The target is a response regulator transcription factor from Actinomycetota, possibly a single domain of it: GRRGDLRSHAPGLPGEELVRLIRERDQDTPIIVISARTAASDKVDLLKLGADDYLAKPFDLDELLARIEVQLRHHGRSSAIATSNDGVLRFRDWTLDPQARVFCAAGAQLALTRIEFNIMEILMRHPKRVFTKQELFEQAWGEPYAADDNTVNVHVSNIRSKLKASGTDGYLKTVWGMGFKLVE

The starting design is a 65-residue minibinder: MTEQEKLERFARKVKRRLERRGYTVLEIEALVFEDSYLIRVRMRRDGEVLPFVDVIIKPFDFDKY

A model of the two together, with the target as the first chain:
Amino acid sequence: GRRGDLRSHAPGLPGEELVRLIRERDQDTPIIVISARTAASDKVDLLKLGADDYLAKPFDLDELLARIEVQLRHHGRSSAIATSNDGVLRFRDWTLDPQARVFCAAGAQLALTRIEFNIMEILMRHPKRVFTKQELFEQAWGEPYAADDNTVNVHVSNIRSKLKASGTDGYLKTVWGMGFKLVE
Amino acid sequence: MTEQEKLERFARKVKRRLERRGYTVLEIEALVFEDSYLIRVRMRRDGEVLPFVDVIIKPFDFDKY
Repeated sequence: GRRGDLRSHAPGLPGEELVRLIRERDQDTPIIVISARTAASDKVDLLKLGADDYLAKPFDLDELLARIEVQLRHHGRSSAIATSNDGVLRFRDWTLDPQARVFCAAGAQLALTRIEFNIMEILMRHPKRVFTKQELFEQAWGEPYAADDNTVNVHVSNIRSKLKASGTDGYLKTVWGMGFKLVE
Repeated sequence: MTEQEKLERFARKVKRRLERRGYTVLEIEALVFEDSYLIRVRMRRDGEVLPFVDVIIKPFDFDKY
């Protein structure tokens, strides 16, 4: 059906549908959710639908601004050049172009959110390394890791879901007690 | 004040703080939905236009956050 302007839905649209509508049209726009700590199930649901980050109430405006800045960071533009002159990272049937922000699995482009792309780039730059949740969070978000946070797990789960159609979801493994790695 | 007016005031605080950090705010919108608020912002830094960022906020007391 027609997905109109967000304003056309405004007074009757629950936040869960708001995230879904944004993500149907735009995987790139960062979405930060601010919610009460006691609403943990709502946070997980919104992250599963494609929200990139969350911030618990009560919050400081400076905390919100820092998360906005993290989401706007251009990962591949400001890093030292880790890739060769061609710039494209390759792992088995995956390719990732940091400048174009394009990821393909088995020849098919996948629409990754900004954070999902950042996670894949980190893993693909060091394909033999095990990354802890803390390392992935800190590198992909650019902020200190909050203990007892399920955010990385939810984003990795979303990535695996998107990879299933290409049959390459098995390239990414959870190493229980340690973190995440790519599997040759 | 209406919820919309309170959200717009909060969005102006966000705008001012972003500007103090060196951004030029090109667009900022404040929308009230059934159980959420949305602040949508687009900025420029160092001559570069950056993508929109969406902040979705579950209900909160505008006098405390």

The binder's third strand pairs with the target's backbone at Pro30, Ile32 and Ile34. Its first helix rests against target Leu61 and Leu65, forming salt bridges with target Asp62 and Glu69. All structures and outcomes here are model predictions, not experimental results.

Each mutant is made from the baseline, the best design so far. Residues belong to the binder unless marked as the target's.

## Mutant 1

For the variant with p.Val14Ile, p.Leu31Lys and p.Phe60Glu, the predicted strength of binding persists. Helix residue Ile14 reaches target Leu64, while Lys31 gives up the leucine's contact with target Arg7. Position 60 trades packing against target Lys57 for a backbone hydrogen bond. Gains and losses may cancel, and the starting design remains the baseline.

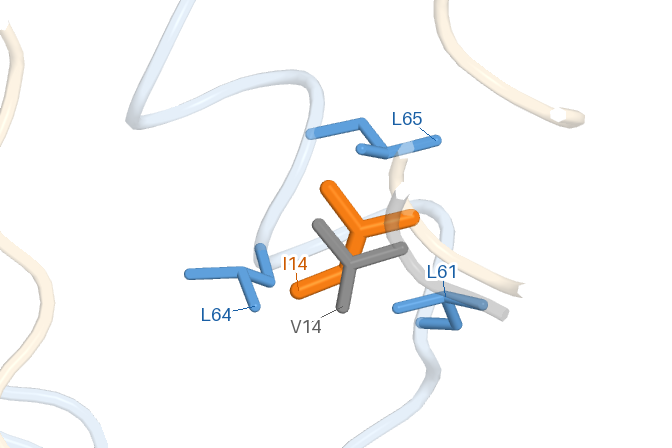
The p.Val14Ile change, with the old side chain gray, the new one orange, and target Leu61, Leu64 and Leu65 blue. The close-ups each come from a single predicted structure, whose polar contacts are dashed; the text follows the consensus of the predictions, so the two can differ.

## Mutant 2

With p.Leu18Ile, p.Val32Leu and p.Ile56Pro, predicted binding suffers. Ile18 still meets target Leu65, and position 32 is peripheral. In the pairing strand, Pro56 loses the backbone hydrogen bond to target Ile32. Proline has no amide hydrogen to donate, making it the likeliest cause.

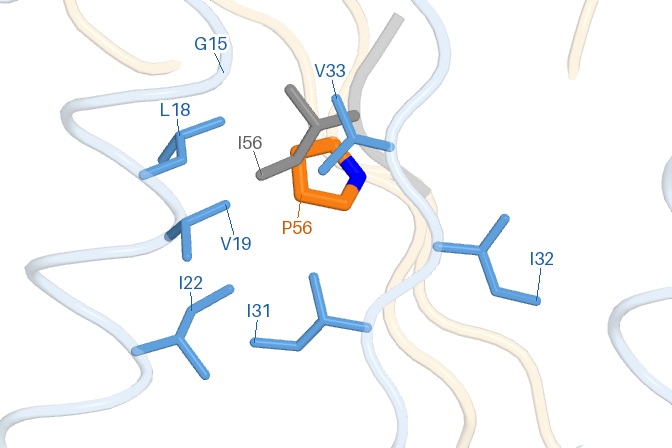
The p.Ile56Pro change, with target Leu18, Ile31, Ile32 and Val33.

## Mutant 3

Given p.Asp35His, p.Leu50Arg and p.Ile56Lys, the variant is expected to fall short of the baseline in binding. Lys56 loses the isoleucine's packing against target Leu18 and Ile31, along with both backbone pairings, and the binder shifts. A charge probably sits poorly on this nonpolar patch. His35 also drops a hydrogen bond to target Gly15, while Arg50 stays against target Leu72.

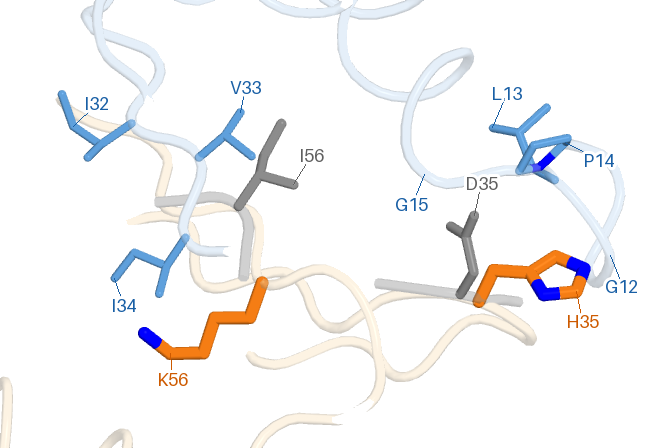
The p.Ile56Lys and p.Asp35His changes, with target Pro14, Gly15, Ile32 and Ile34.

## Mutant 4

For the variant with p.Val53Ile, p.Val55Leu and p.Asp61Phe, the predicted strength of binding grows. Both longer strand side chains now reach target Ile32, and Ile53 exchanges target Leu72 for Gln71. Where Asp61 has no stable partner, Phe61 lies against target Ile34, Ser35, Lys57 and Phe59. Burying more nonpolar surface plausibly explains the gain, though no single change can be credited. All three enter the baseline.

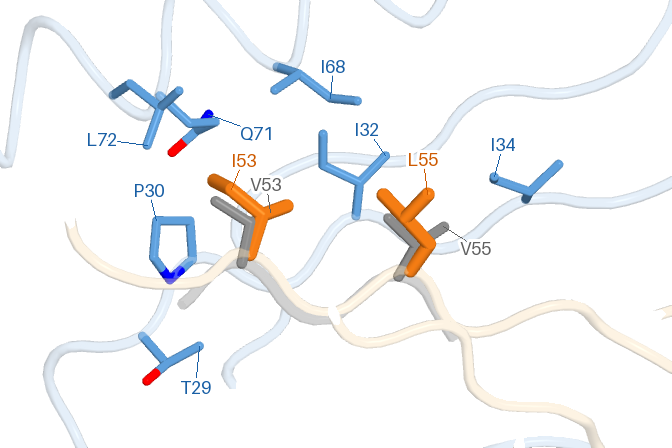
The p.Val53Ile and p.Val55Leu changes, with the old binder overlaid on the new pose near target Ile32, Ile34, Ile68 and Gln71.

## Mutant 5

With p.Ile53Met, p.Pro59Phe and p.Phe61Tyr, modelled binding suffers. Met53 keeps most of the isoleucine's neighbours, and the new Phe59 only grazes target Ala36. Tyr61 loses nearly all the phenylalanine's contacts, perhaps because its hydroxyl is hard to accommodate there.

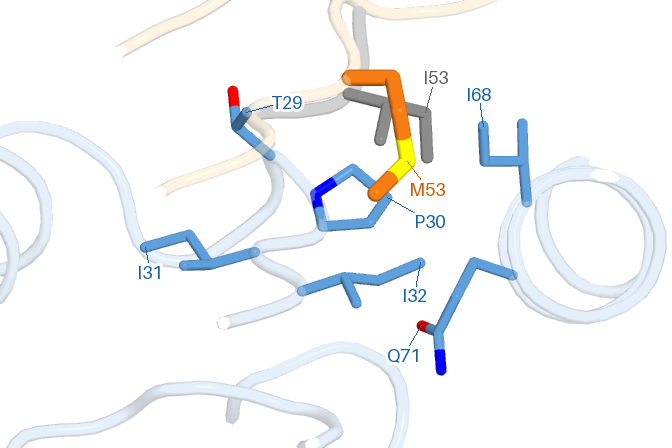
The p.Ile53Met change, with the old binder overlaid on the new pose near target Pro30, Ile31, Ile32 and Ile68.

## Mutant 6

Given p.Leu50Phe and p.Phe61Met, the variant is expected to bind less well than the baseline. Loop position 50 meets target Leu72 either way. Met61 retains only target Phe59 of the ring's four partners, suggesting that a flexible chain covers this surface less well than a flat ring.

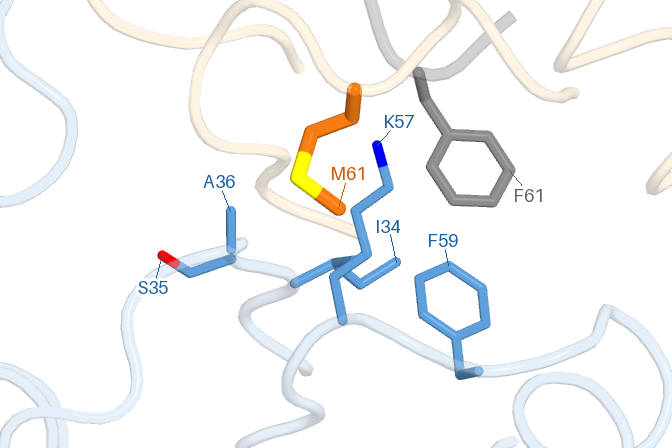
The p.Phe61Met change, with target Ile34, Ser35, Lys57 and Phe59.

## Mutant 7

For the variant with p.Leu18Tyr, p.Asp35Pro and p.Ile57Leu, the computed strength of binding shrinks. Tyr18 adds contacts with target Ile68 and Glu69, and Pro35 settles against target Gly12 to Pro14. However, Leu57 only brushes target Ile34, and Leu55 loses it. Looser strand packing may outweigh the additions.

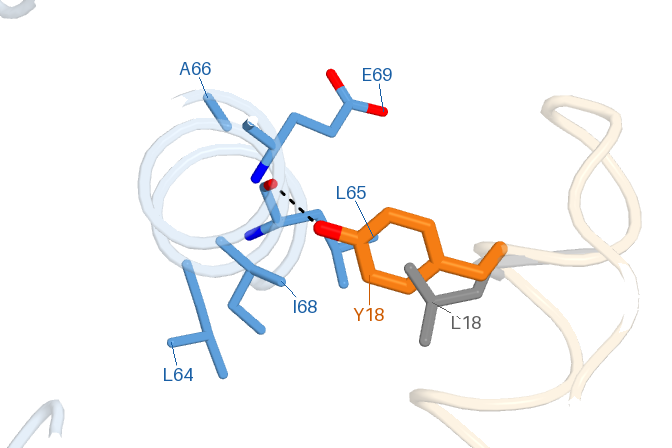
The p.Leu18Tyr change, with the old binder overlaid on the new pose near target Leu65, Ile68 and Glu69.

## Mutant 8

With p.Ser36Gly, p.Leu50Met and p.Leu55Tyr, predicted binding suffers severely. The contacts do not explain so large a drop: Tyr55 keeps target Ile32, Ile34, Leu64 and Ile68, Met50 keeps target Leu72, and Gly36 loses only glancing contacts. A bulky ring with a hydroxyl may fit the nonpolar pocket badly, or glycine may destabilize the binder's second strand.

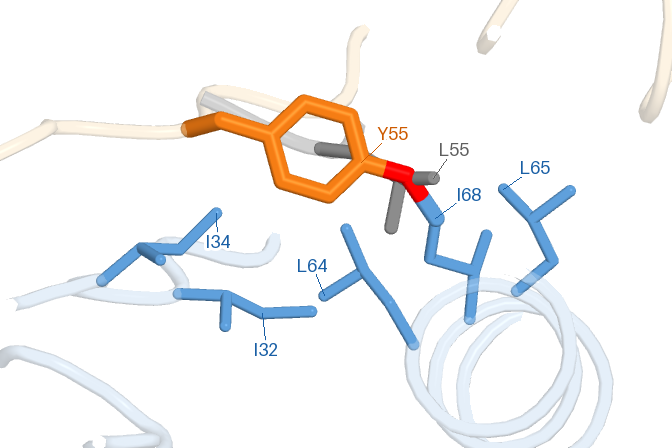
The p.Leu55Tyr change, among target Ile32, Ile34, Leu64 and Ile68.

## Mutant 9

Given p.Asp35Asn and p.Ile56Val, the variant is expected to roughly equal the baseline in binding. Asn35 hydrogen-bonds to the backbone of target Gly12. Val56 keeps both backbone pairings and the packing against target Leu18, Val19 and Ile31, consistent with valine being, like isoleucine, nonpolar and beta-branched. Neither change is kept.

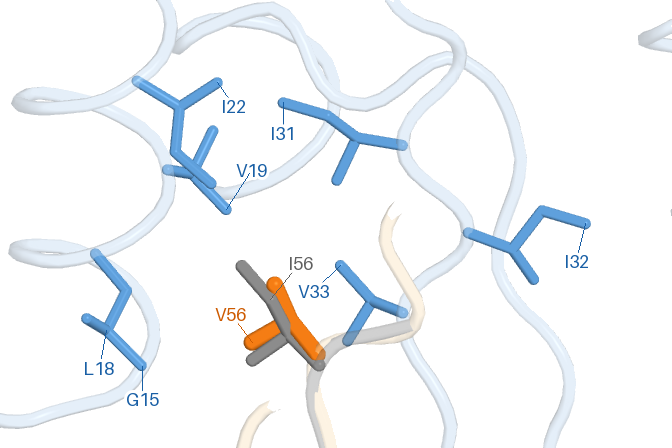
The p.Ile56Val change, with the old binder overlaid on the new pose near target Gly15, Leu18, Val19 and Ile31.

## Mutant 10

For the variant with p.Glu27Val and p.Phe60Arg, the modelled strength of binding persists. Position 27, in the first strand, makes no lasting contact, and either side chain at 60 merely skims target Ala36. Such peripheral sites seem tolerant of altered charge.

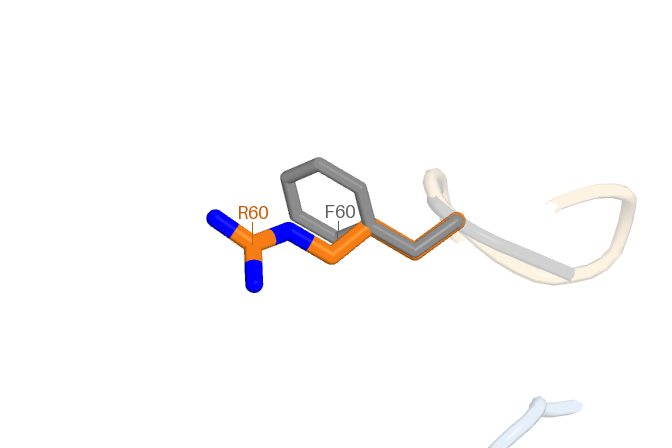
The p.Phe60Arg change, with the old binder overlaid on the new pose and no target residue near enough to draw.

## Mutant 11

With p.Glu27Asp, p.Phe33Arg and p.Leu55Met, predicted binding is essentially unaffected. Asp27 stays off the interface, and Arg33 takes over the packing against target Leu18. Met55 loses target Ile32 but holds target Ile34, Leu64 and Ile68, so the pocket appears to accept another nonpolar chain of about leucine's size.

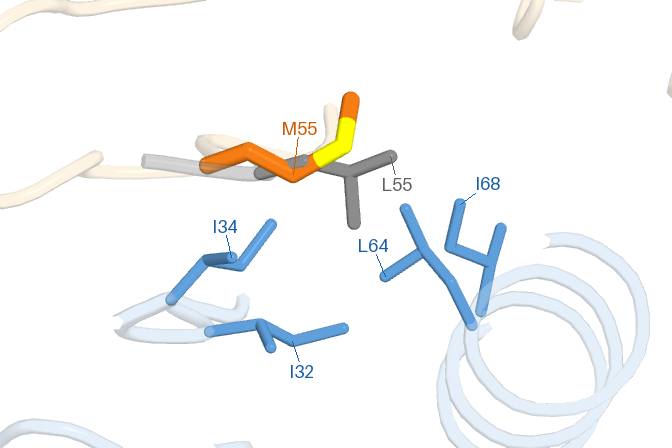
The p.Leu55Met change, among target Ile32, Ile34, Leu64 and Ile68.

## Mutant 12

Given p.Arg17Tyr and p.Tyr23Ala, the variant is expected to fall short of the baseline in binding. Tyr17 preserves the helix's packing but replaces the salt bridge to target Asp62 with a hydrogen bond. Ala23 loses both packing and a hydrogen bond with target Glu69. Either loss at this acidic edge could matter, despite a new salt bridge from Arg45 to target Glu69.

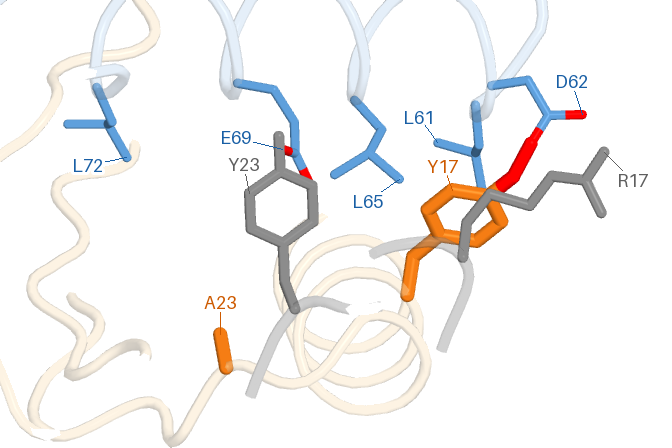
The p.Arg17Tyr and p.Tyr23Ala changes, with target Leu61, Asp62, Leu65 and Glu69.

## Mutant 13

For the variant with p.Ile56Val and p.Lys58Leu, the predicted strength of binding grows. Just past the strand, Leu58 gives up the lysine's salt bridge to target Asp42, keeps target Val33, Ser35 and Tyr54, and adds target Pro14 and Leu46. Val56 gains target Val33. Since mutant 9 carries Val56 without benefit, leucine's fit in this largely nonpolar pocket is the likelier explanation. Both changes join the baseline.

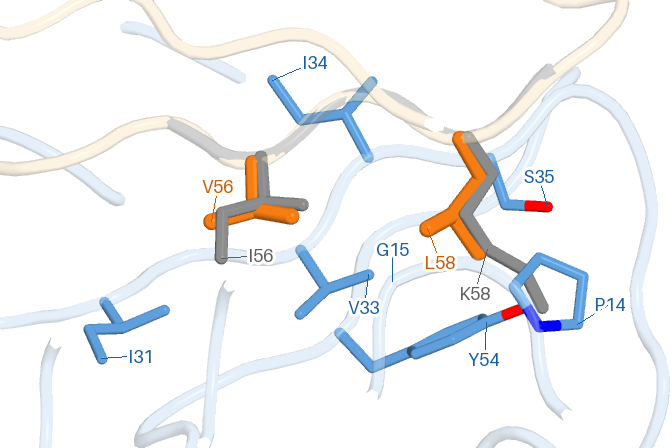
The p.Ile56Val and p.Lys58Leu changes, with target Pro14, Ile31, Val33, Ser35 and Tyr54.

## Mutant 14

With p.Lys6Arg, p.Leu18Phe and p.Phe60Glu, computed binding is largely unaffected. Arg6 has no stable partner, Phe18 extends from target Leu65 to Ile68, and Glu60 forms a salt bridge with target Arg37. Lost packing at Met43, Ile53 and Val56 may offset these additions.

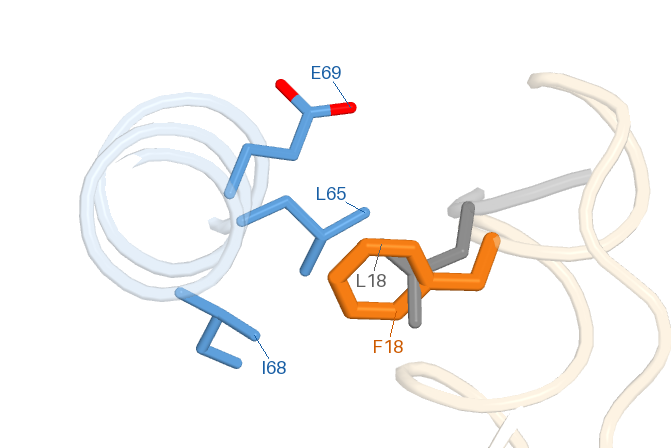
The p.Leu18Phe change, beside target Leu65, Ile68 and Glu69.

## Mutant 15

Given p.Ile57Val and p.Leu58Lys, the variant is expected to trail the baseline in binding. Val57 still meets target Ile34. Lys58 forms salt bridges with target Glu16 and Asp42 but loses target Pro14 and Tyr54. This again suggests that nonpolar packing outweighs charge pairing here, although the smaller Val57 may contribute.

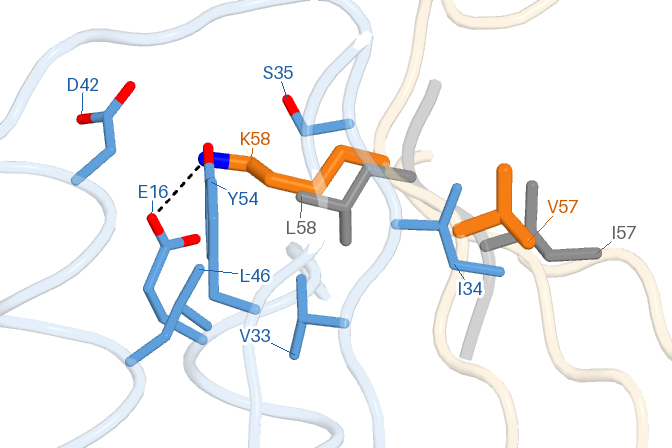
The p.Leu58Lys and p.Ile57Val changes, with target Glu16, Ile34, Asp42, Leu46 and Tyr54.

## Mutant 16

For the variant with p.Lys6Arg and p.Phe60Glu, the predicted strength of binding persists. Position 6 stays off the interface. Glu60 again pairs with target Arg37, without net benefit, while Tyr23 loses its hydrogen bond to target Glu69. Mutant 14 differs only by Phe18, so that ring also appears neutral.

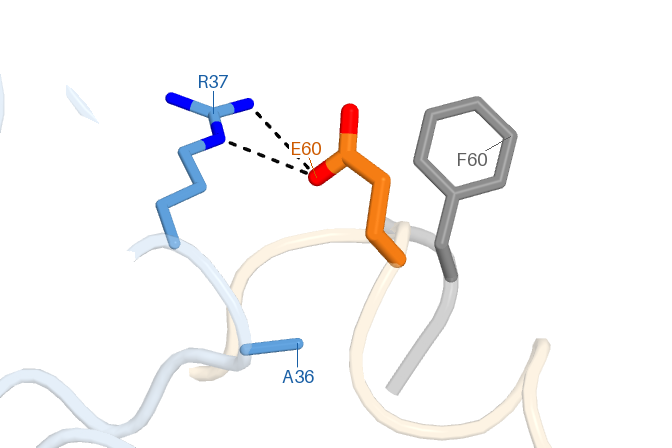
The p.Phe60Glu change, beside target Ala36 and Arg37.

## Final design

The best design is mutant 13, predicted to bind better than the start and carrying p.Val53Ile, p.Val55Leu, p.Ile56Val, p.Lys58Leu and p.Asp61Phe: MTEQEKLERFARKVKRRLERRGYTVLEIEALVFEDSYLIRVRMRRDGEVLPFIDLVILPFFFDKY

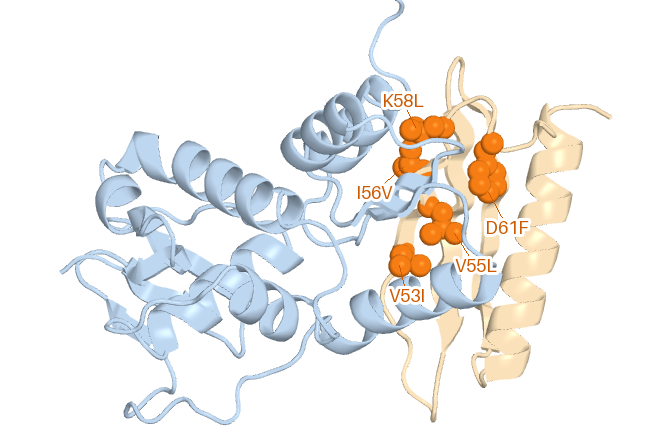
The final complex, with the target pale blue, the binder pale orange, and side chains that differ from the start as orange spheres.

## What this target wants

The predictions favor a binder whose backbone at 54, 56 and 58 pairs with target Pro30, Ile32 and Ile34, with nonpolar side chains on both faces of the strand. That means isoleucine at 53 and 57, leucine or methionine at 55, and valine or isoleucine at 56. Beyond the strand, they favor leucine at 58 and phenylalanine at 61. Along the target's helix, they favor nonpolar cover for target Leu61 and Leu65, with Arg17 and Tyr23 retained as partners for target Asp62 and Glu69. Positions 6, 27 and 60 tolerate the substitutions tried.

The main choices to avoid, each inferred from mutants with several changes, are proline or lysine at 56, tyrosine at 55, lysine at 58, and tyrosine or methionine at 61. Extra salt bridges at the rim bring no predicted gain in these mutants, whereas fuller nonpolar packing around an intact strand pairing accompanies both improvements.